Side-chain replacements in a nanobody modelled against archaeal ribosomal protein uL23

The starting design was a 119-residue nanobody (VHH) that rested its CDR2 and CDR3 loops, with some adjacent framework, against the archaeal large ribosomal subunit protein uL23. All structures and binding effects were computed, not measured, and may be mistaken.

Target sequence: MNVDQASKIILKPYITEKTFAMVENESKICFIVERSASKPEIAEAVKALYNQNVTNVNTARTIYGKKAFVQFENTEKARDLATKIGML

Starting design: QLQLVESGGGLVQPGGSLRLSCEASGFTFSENDMYWYRQAPGKQRELVAFIVTGGFSNYADSVKGRFTISRDNAKNTVYLQMNSLRPEDTAIYYCVTRLFSGLIGTEYWGKGTPVTVSS

The two are predicted to dock like this:
Amino acid sequence: MNVDQASKIILKPYITEKTFAMVENESKICFIVERSASKPEIAEAVKALYNQNVTNVNTARTIYGKKAFVQFENTEKARDLATKIGML
Amino acid sequence: QLQLVESGGGLVQPGGSLRLSCEASGFTFSENDMYWYRQAPGKQRELVAFIVTGGFSNYADSVKGRFTISRDNAKNTVYLQMNSLRPEDTAIYYCVTRLFSGLIGTEYWGKGTPVTVSS
């Protein structure tokens, strides 16, 4: 998956008080993602965009969009990325 | 109200350099990711580079190592430094952003600035 394709899948960090806390508590970052994107596609897209290994993906779908809860190898990796993408 | 105005395009010889600028207004520039796309004649638009609010950036493979994206939040401006230009870089270059209302994003495109790389 190239960067152009991945940028159509991973759209934006989804920042709330709860998702902000997940970085430290669960090594997770929440993203707004393409509504039709599968969990494997989301994991591949995160790796293509940010060069980070993904250990798990959970999704929550609505009629307006989809959220993906992306787990990273450890809290240090998640925190580093969250800082780099302006979440922290 | 929202505006993205590209400049800095032109005619350049292979191996040359250009610096594109995009001035943004009508939204909170510092809180939004910025993108450069290009469209060559007869081809689909393709992502060239992006830079997120925290400063992380990435590039299409075809330009990696030759192009550098940067932003200046004080000037509401995103830049694309293009070095070692090749004829295949000939395209109209567009500045793009996405604004979100909840989970719904809308793409906003500038008018574009043309770049021609030719002998």

Residues were numbered sequentially along each chain, without an antibody numbering scheme. Binder framework residue Leu47 lay against target Val3 and Asp4. In CDR2, Phe50, Val52 and Phe56 covered a surface formed by target Val3, Leu49, Tyr50, Lys84 and Ile85, while Thr53 and Asn58 hydrogen-bonded to the target backbone. In CDR3, Arg98 bonded to the backbone of target Ser7, and Phe100, Leu103 and Ile104 met a patch that included target Leu11, Tyr14, Ile32 and Tyr64. Each design was compared with its parent sequence, the best obtained up to that point.

The first design carried Phe56Pro in CDR2, and it appeared to impair predicted binding severely. The phenylalanine had contacted target Leu49, Tyr50 and Lys84 and shared a main-chain hydrogen bond with Lys84. The variant could not be placed reliably. Proline has neither an aromatic ring nor a backbone NH, so both packing and hydrogen bonding may have suffered.

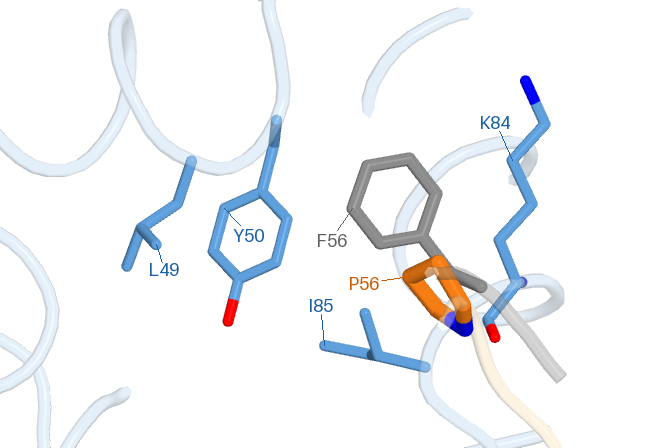
Phe56Pro beside target Leu49, Tyr50 and Lys84, with the old side chain gray, the new one orange and target residues blue. Here and below, any dashes link polar atoms that lie close in one sampled model; the description keeps to bonds found in a majority of the models.

Introducing Val52Trp and Gly54Trp together in CDR2 was predicted to lower binding greatly. Binder Val52 had rested on target Ile85, and Gly54 had only grazed target Thr83 to Gly86. No dependable binding geometry emerged. The indole rings probably crowded the loop, although neither replacement could be blamed individually.

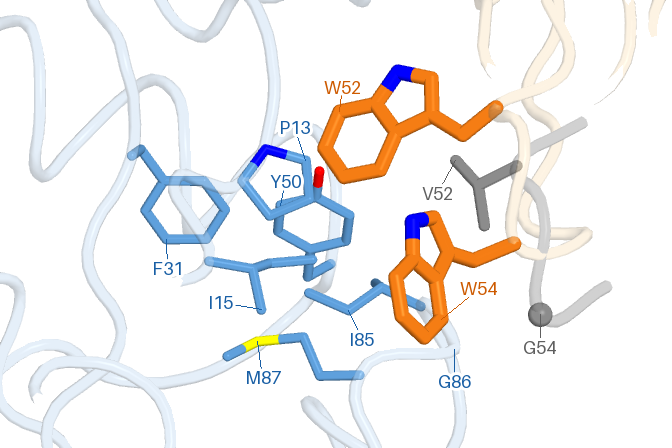
Val52Trp and Gly54Trp, with target residues including Tyr50, Ile85 and Gly86.

The computed effect of Phe50Ile in CDR2, judged against the parent sequence, was an improvement. Phenylalanine had touched target Val3 and Leu49. Isoleucine kept only Leu49, while binder Asn58 now reached Val3. A smaller hydrophobic side chain may have let its neighbours settle closer to the target. Ile50 was carried forward.

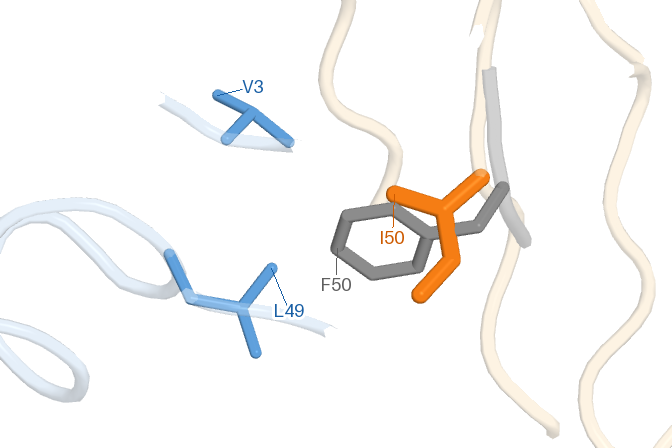
Phe50Ile with target Val3 and Leu49.

Phe56Tyr in CDR2 and Leu103Phe in CDR3 were modelled together, and appeared to enhance binding. Tyr56 gave up packing against target Leu49 but added hydrogen bonds to the backbone of target Leu49 and Tyr50. Phe103 retained the leucine's contacts with target Tyr14, Ile32, Gly65 and Lys67 and extended to Tyr64 and Lys66. Meanwhile, binder Phe100 left target Ile32, and binder Ile104 left target Tyr64. This comparison did not separate the replacements, and both entered the parent sequence.

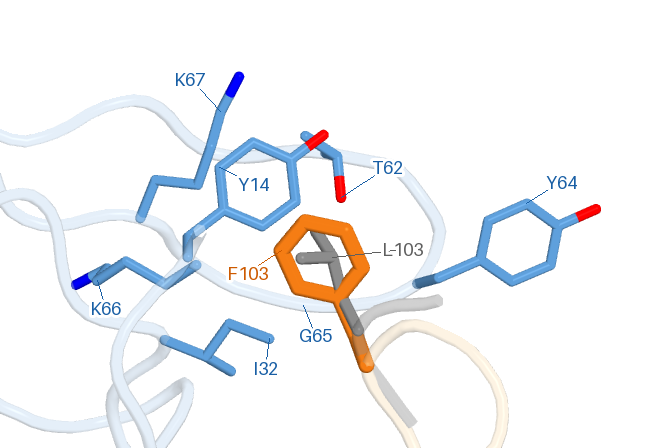
Leu103Phe with target Tyr14, Ile32 and Tyr64 to Lys67.

Introducing the reversal Phe103Leu left predicted binding about the same. Leucine lost target Lys66, but binder Phe100 and Ile104 recovered target Ile32 and Tyr64, respectively. CDR3 thus seemed able to cover this patch comparably with either hydrophobic residue, which pointed indirectly to Tyr56 as the source of the preceding gain. The parent sequence kept Phe103.

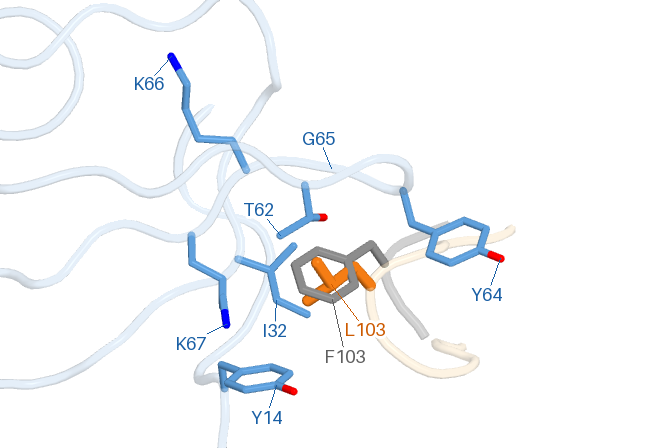
Phe103Leu with target Tyr14, Ile32 and Tyr64 to Lys67.

The predicted effect of Gly54Ser on binding was a large reduction. Where glycine had hardly met the target, serine hydrogen-bonded to the backbone of target Lys84. However, binder Val52 separated from target Ile85, and binder Tyr56 lost its bonds to the backbone of target Tyr50 and Lys84. Even a small side chain apparently unseated the surrounding loop.

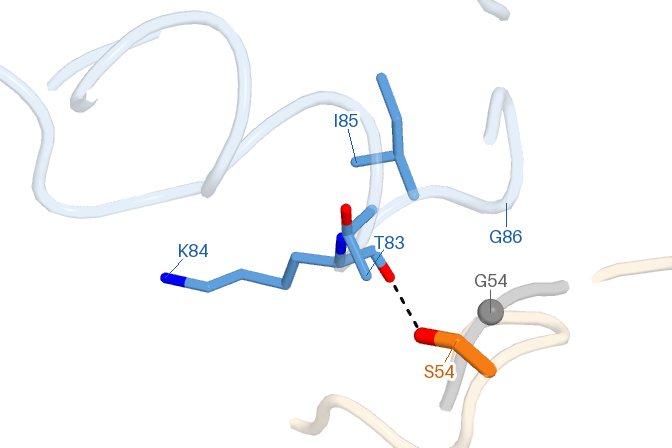
Gly54Ser with target Thr83 to Gly86.

Asn58Leu in CDR2 was modelled next, and appeared to weaken binding substantially. The asparagine had touched target Val3 and hydrogen-bonded to the backbone of Ala48 and Leu49. Leucine, similar in size but lacking the amide, merely leaned on Leu49. Binder Leu47 also lost its bond to target Asp4, as did binder Tyr56 to target Leu49 and Tyr50, suggesting that the amide helped align a wider area.

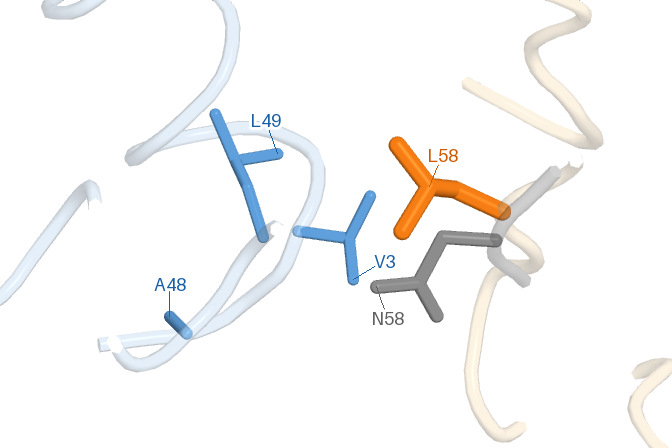
Asn58Leu with target Val3, Ala48 and Leu49.

Introducing Tyr56Thr lowered predicted binding sharply. The tyrosine had spanned target Leu49, Tyr50 and Lys84, whereas the variant had no well-defined position on the target. A short, β-branched side chain probably could not bridge these helical segments, despite retaining a hydroxyl group.

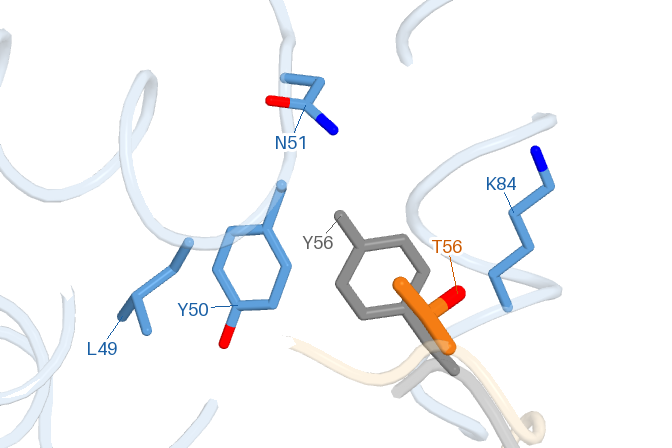
Tyr56Thr with target Leu49, Tyr50, Asn51 and Lys84.

Relative to the parent sequence, the effect of Ile50His was a steep fall in computed binding. Isoleucine had sat against target Leu49, which histidine scarcely reached. Binder Asn58 gained packing there, but hydrogen bonds disappeared between binder Leu47 and target Asp4, and between binder Tyr56 and target Leu49 and Lys84. The polar imidazole was presumably a poor match for this nonpolar surface.

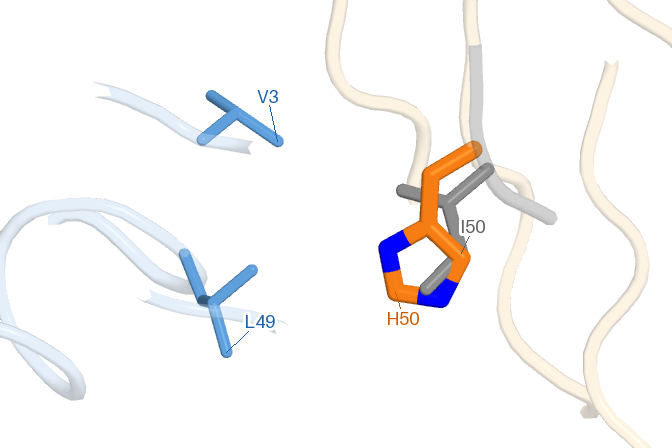
Ile50His with target Val3 and Leu49.

The next model contained Val52Ala, which appeared to strengthen binding. Alanine preserved the valine's contact with target Ile85, and binder Tyr56 gained packing against target Leu49. Trimming the side chain may have allowed CDR2 to fit more closely. Ala52 joined Ile50, Tyr56 and Phe103 in the parent sequence.

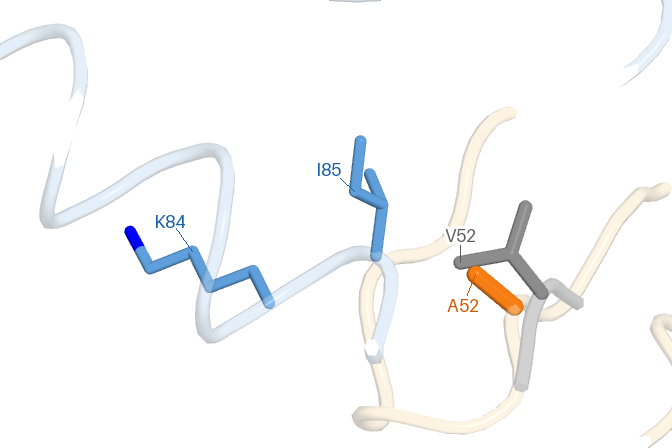
Val52Ala with target Lys84 and Ile85.

Introducing Gly54Ser into this new parent sequence was predicted to reduce binding greatly. Gly54 now shared a main-chain hydrogen bond with target Lys84, and the serine variant yielded no trustworthy complex. The smaller residue at binder position 52 evidently had not made serine acceptable.

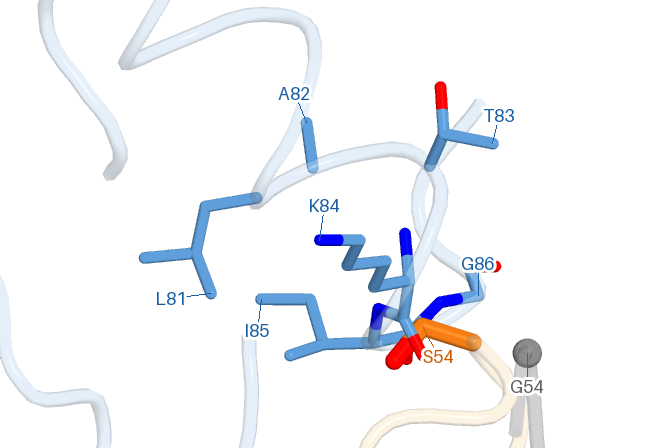
Gly54Ser superimposed on the earlier design's pose, with target Leu81 to Gly86.

The combined effect of Gly54Thr and the CDR3 replacement Phe100Val was a large drop in predicted binding. Threonine lay against target Lys84 and bonded to its backbone through the side chain, replacing glycine's main-chain bond. Val100 kept target Lys12 but lost Leu11. Binder Tyr37 gained a hydrogen bond to target Asp4 while binder Leu47 lost its own, and binder Ala52 and Thr53 both released target Ile85. The cost could not be divided between the replacements.

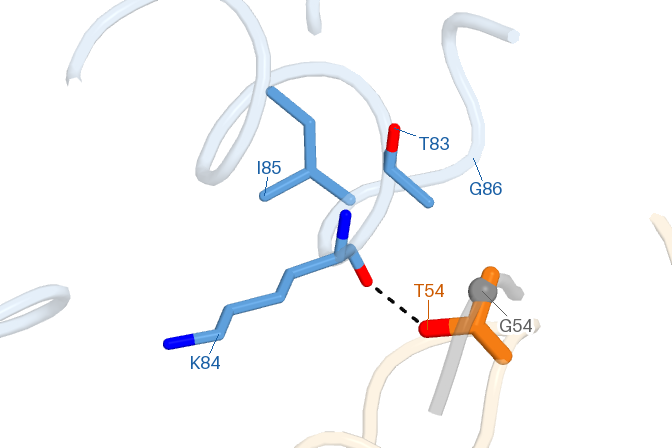
Gly54Thr with target Thr83 to Gly86.

When Ala52Leu was modelled, it appeared to impair binding. Leucine kept target Ile85 and added target Tyr50, while packing against target Leu49 passed from binder Tyr56 to binder Ile50. The extra bulk may have displaced Tyr56, consistent with the earlier preference for alanine over valine.

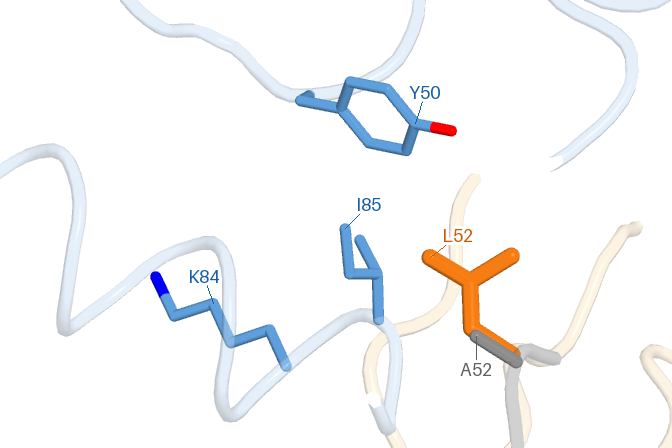
Ala52Leu with target Tyr50, Lys84 and Ile85.

Introducing Gly54Glu with Tyr56Lys was expected, from the model, to lower binding severely. Both original residues had bonded to the main chain of target Lys84, and the tyrosine had also covered target Leu49 and Tyr50. The variant's placement was too uncertain to interpret. Loss of the glycine, loss of the ring, or both could have been responsible.

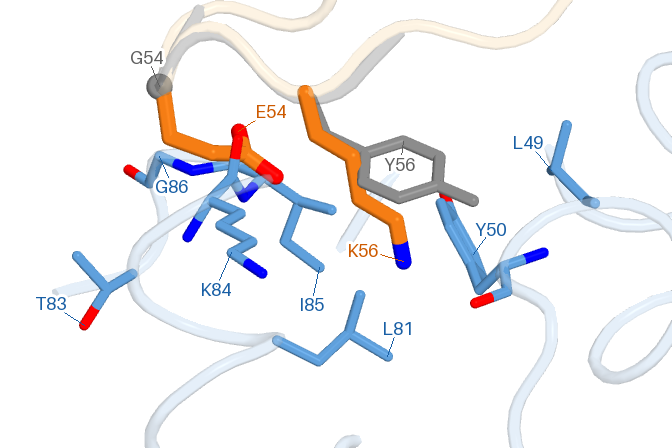
Gly54Glu and Tyr56Lys superimposed on the earlier design's pose, with target Leu49, Tyr50 and Thr83 to Gly86.

The computed effect of Gly54Asn on binding was a major reduction. Asparagine retained glycine's main-chain bond to target Lys84, added a bond to the backbone of Thr83, and pressed against Lys84 and Gly86. Neighbouring binder Gly55, however, lost its main-chain bond to Lys84. Glycine permits backbone angles that are costly for most residues, so loop shape may have mattered more than the added contacts.

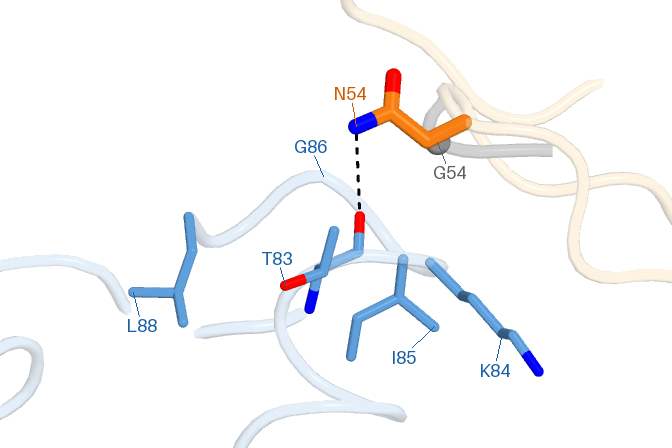
Gly54Asn with target Thr83 to Gly86 and Leu88.

Gly54Tyr was then modelled, and appeared to diminish binding greatly. The tyrosine lay on target Lys84 and Gly86, but the main-chain bonds from binder positions 54, 55 and 56 to Lys84 were all absent. The ring probably held the loop away from the target backbone.

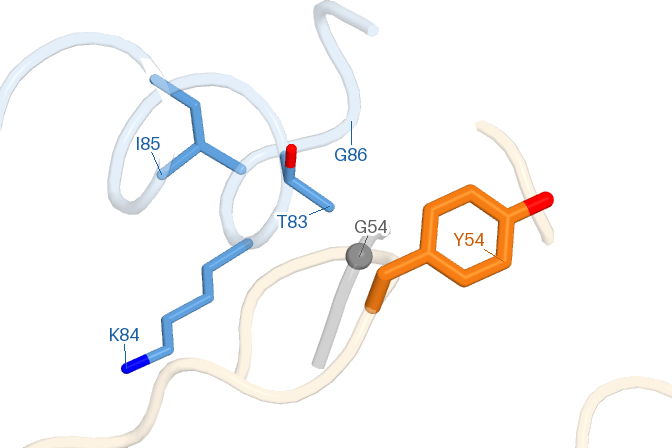
Gly54Tyr with target Thr83 to Gly86.

Introducing Tyr56Phe left predicted binding essentially intact. The hydroxyl's bonds to the backbone of target Leu49 and Tyr50 vanished, but packing against Leu49, Tyr50 and Lys84 persisted, as did the main-chain bond to Lys84. The ring therefore seemed to be the important feature in this background, and the hydroxyl's contacts gave no firm explanation for the earlier gain. Tyr56 was retained.

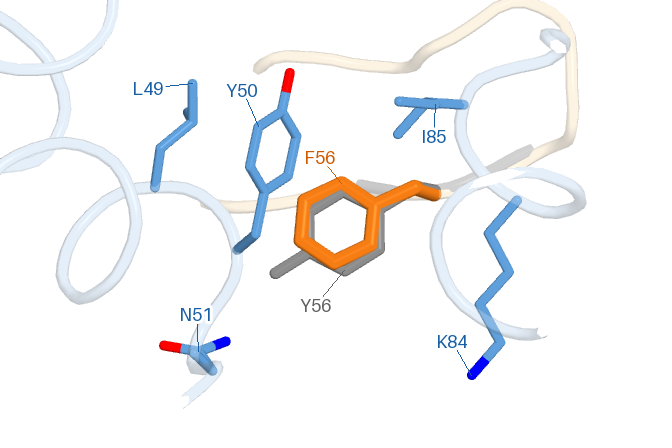
Tyr56Phe with target Leu49, Tyr50 and Lys84.

Judged against the parent sequence, the effect of Asn58Trp was a large loss of predicted binding. Asparagine had fitted beside target Val3 while bonding to the backbone of Ala48 and Leu49, and no reliable arrangement was found with tryptophan. As with leucine, removal of the amide was a plausible cause, here perhaps compounded by bulk.

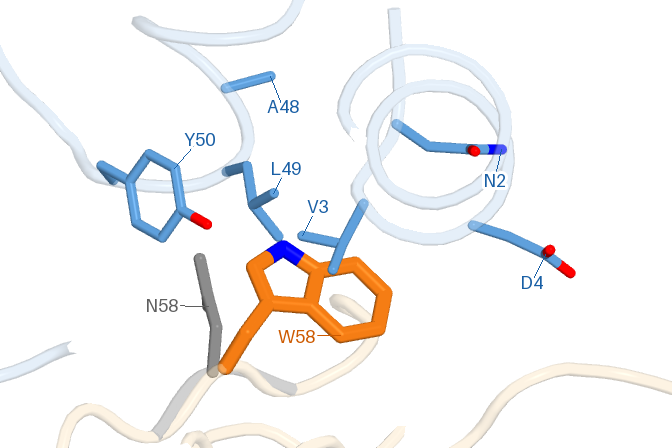
Asn58Trp superimposed on the earlier design's pose, with target Val3, Ala48 and Leu49.

Gly54Glu and Tyr56Phe were modelled in combination, and appeared to impair binding heavily. The parent residues had both bonded to the main chain of target Lys84, whereas the variant could not be positioned with confidence. Because Tyr56Phe alone had been about neutral, Gly54Glu was the likely cause, despite the opposite charge of the nearby lysine.

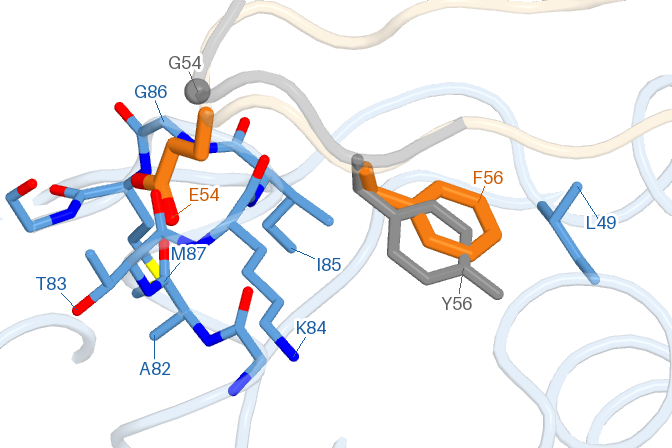
Gly54Glu and Tyr56Phe superimposed on the earlier design's pose, with target Leu49, Tyr50 and Leu81 to Leu88.

The best design overall carried Phe50Ile, Val52Ala, Phe56Tyr and Leu103Phe. It was predicted to bind far better than the starting design, and its interface was modelled with confidence.

Final design: QLQLVESGGGLVQPGGSLRLSCEASGFTFSENDMYWYRQAPGKQRELVAIIATGGYSNYADSVKGRFTISRDNAKNTVYLQMNSLRPEDTAIYYCVTRLFSGFIGTEYWGKGTPVTVSS

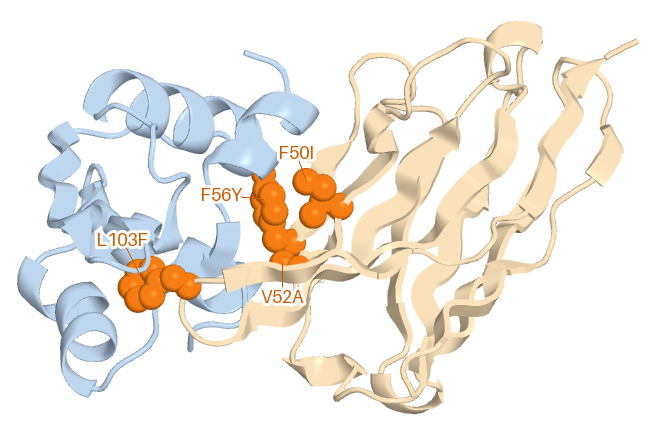
The final complex, with the target pale blue, the binder pale orange and side chains that differ from the start shown as orange spheres.

Taken together, the predictions favored a binder whose CDR2 fitted closely between target Leu49 and Tyr50 on one side and Lys84 and Ile85 on the other. The main chain of binder Gly54, Gly55 and Tyr56 bonded to target Lys84, and binder Thr53 bonded to target Ile85. This fit was best served by glycine at binder position 54, an aromatic ring (tyrosine or phenylalanine) at 56, and asparagine at 58 to engage the target backbone. Compact nonpolar residues were preferred nearby, namely isoleucine at 50 and alanine at 52. In CDR3, either leucine or phenylalanine at 103 suited the patch around target Tyr14 and Ile32. Binder Leu47, Arg98 and Phe100 completed the interface, but their preferences were not tested individually.

The predictions disfavored every side chain tried at binder position 54, as well as proline or threonine at 56, leucine or tryptophan at 58, histidine at 50 and added bulk at 52. New side-chain contacts generally failed to compensate when they disturbed the loop's existing hydrogen bonds to the target backbone.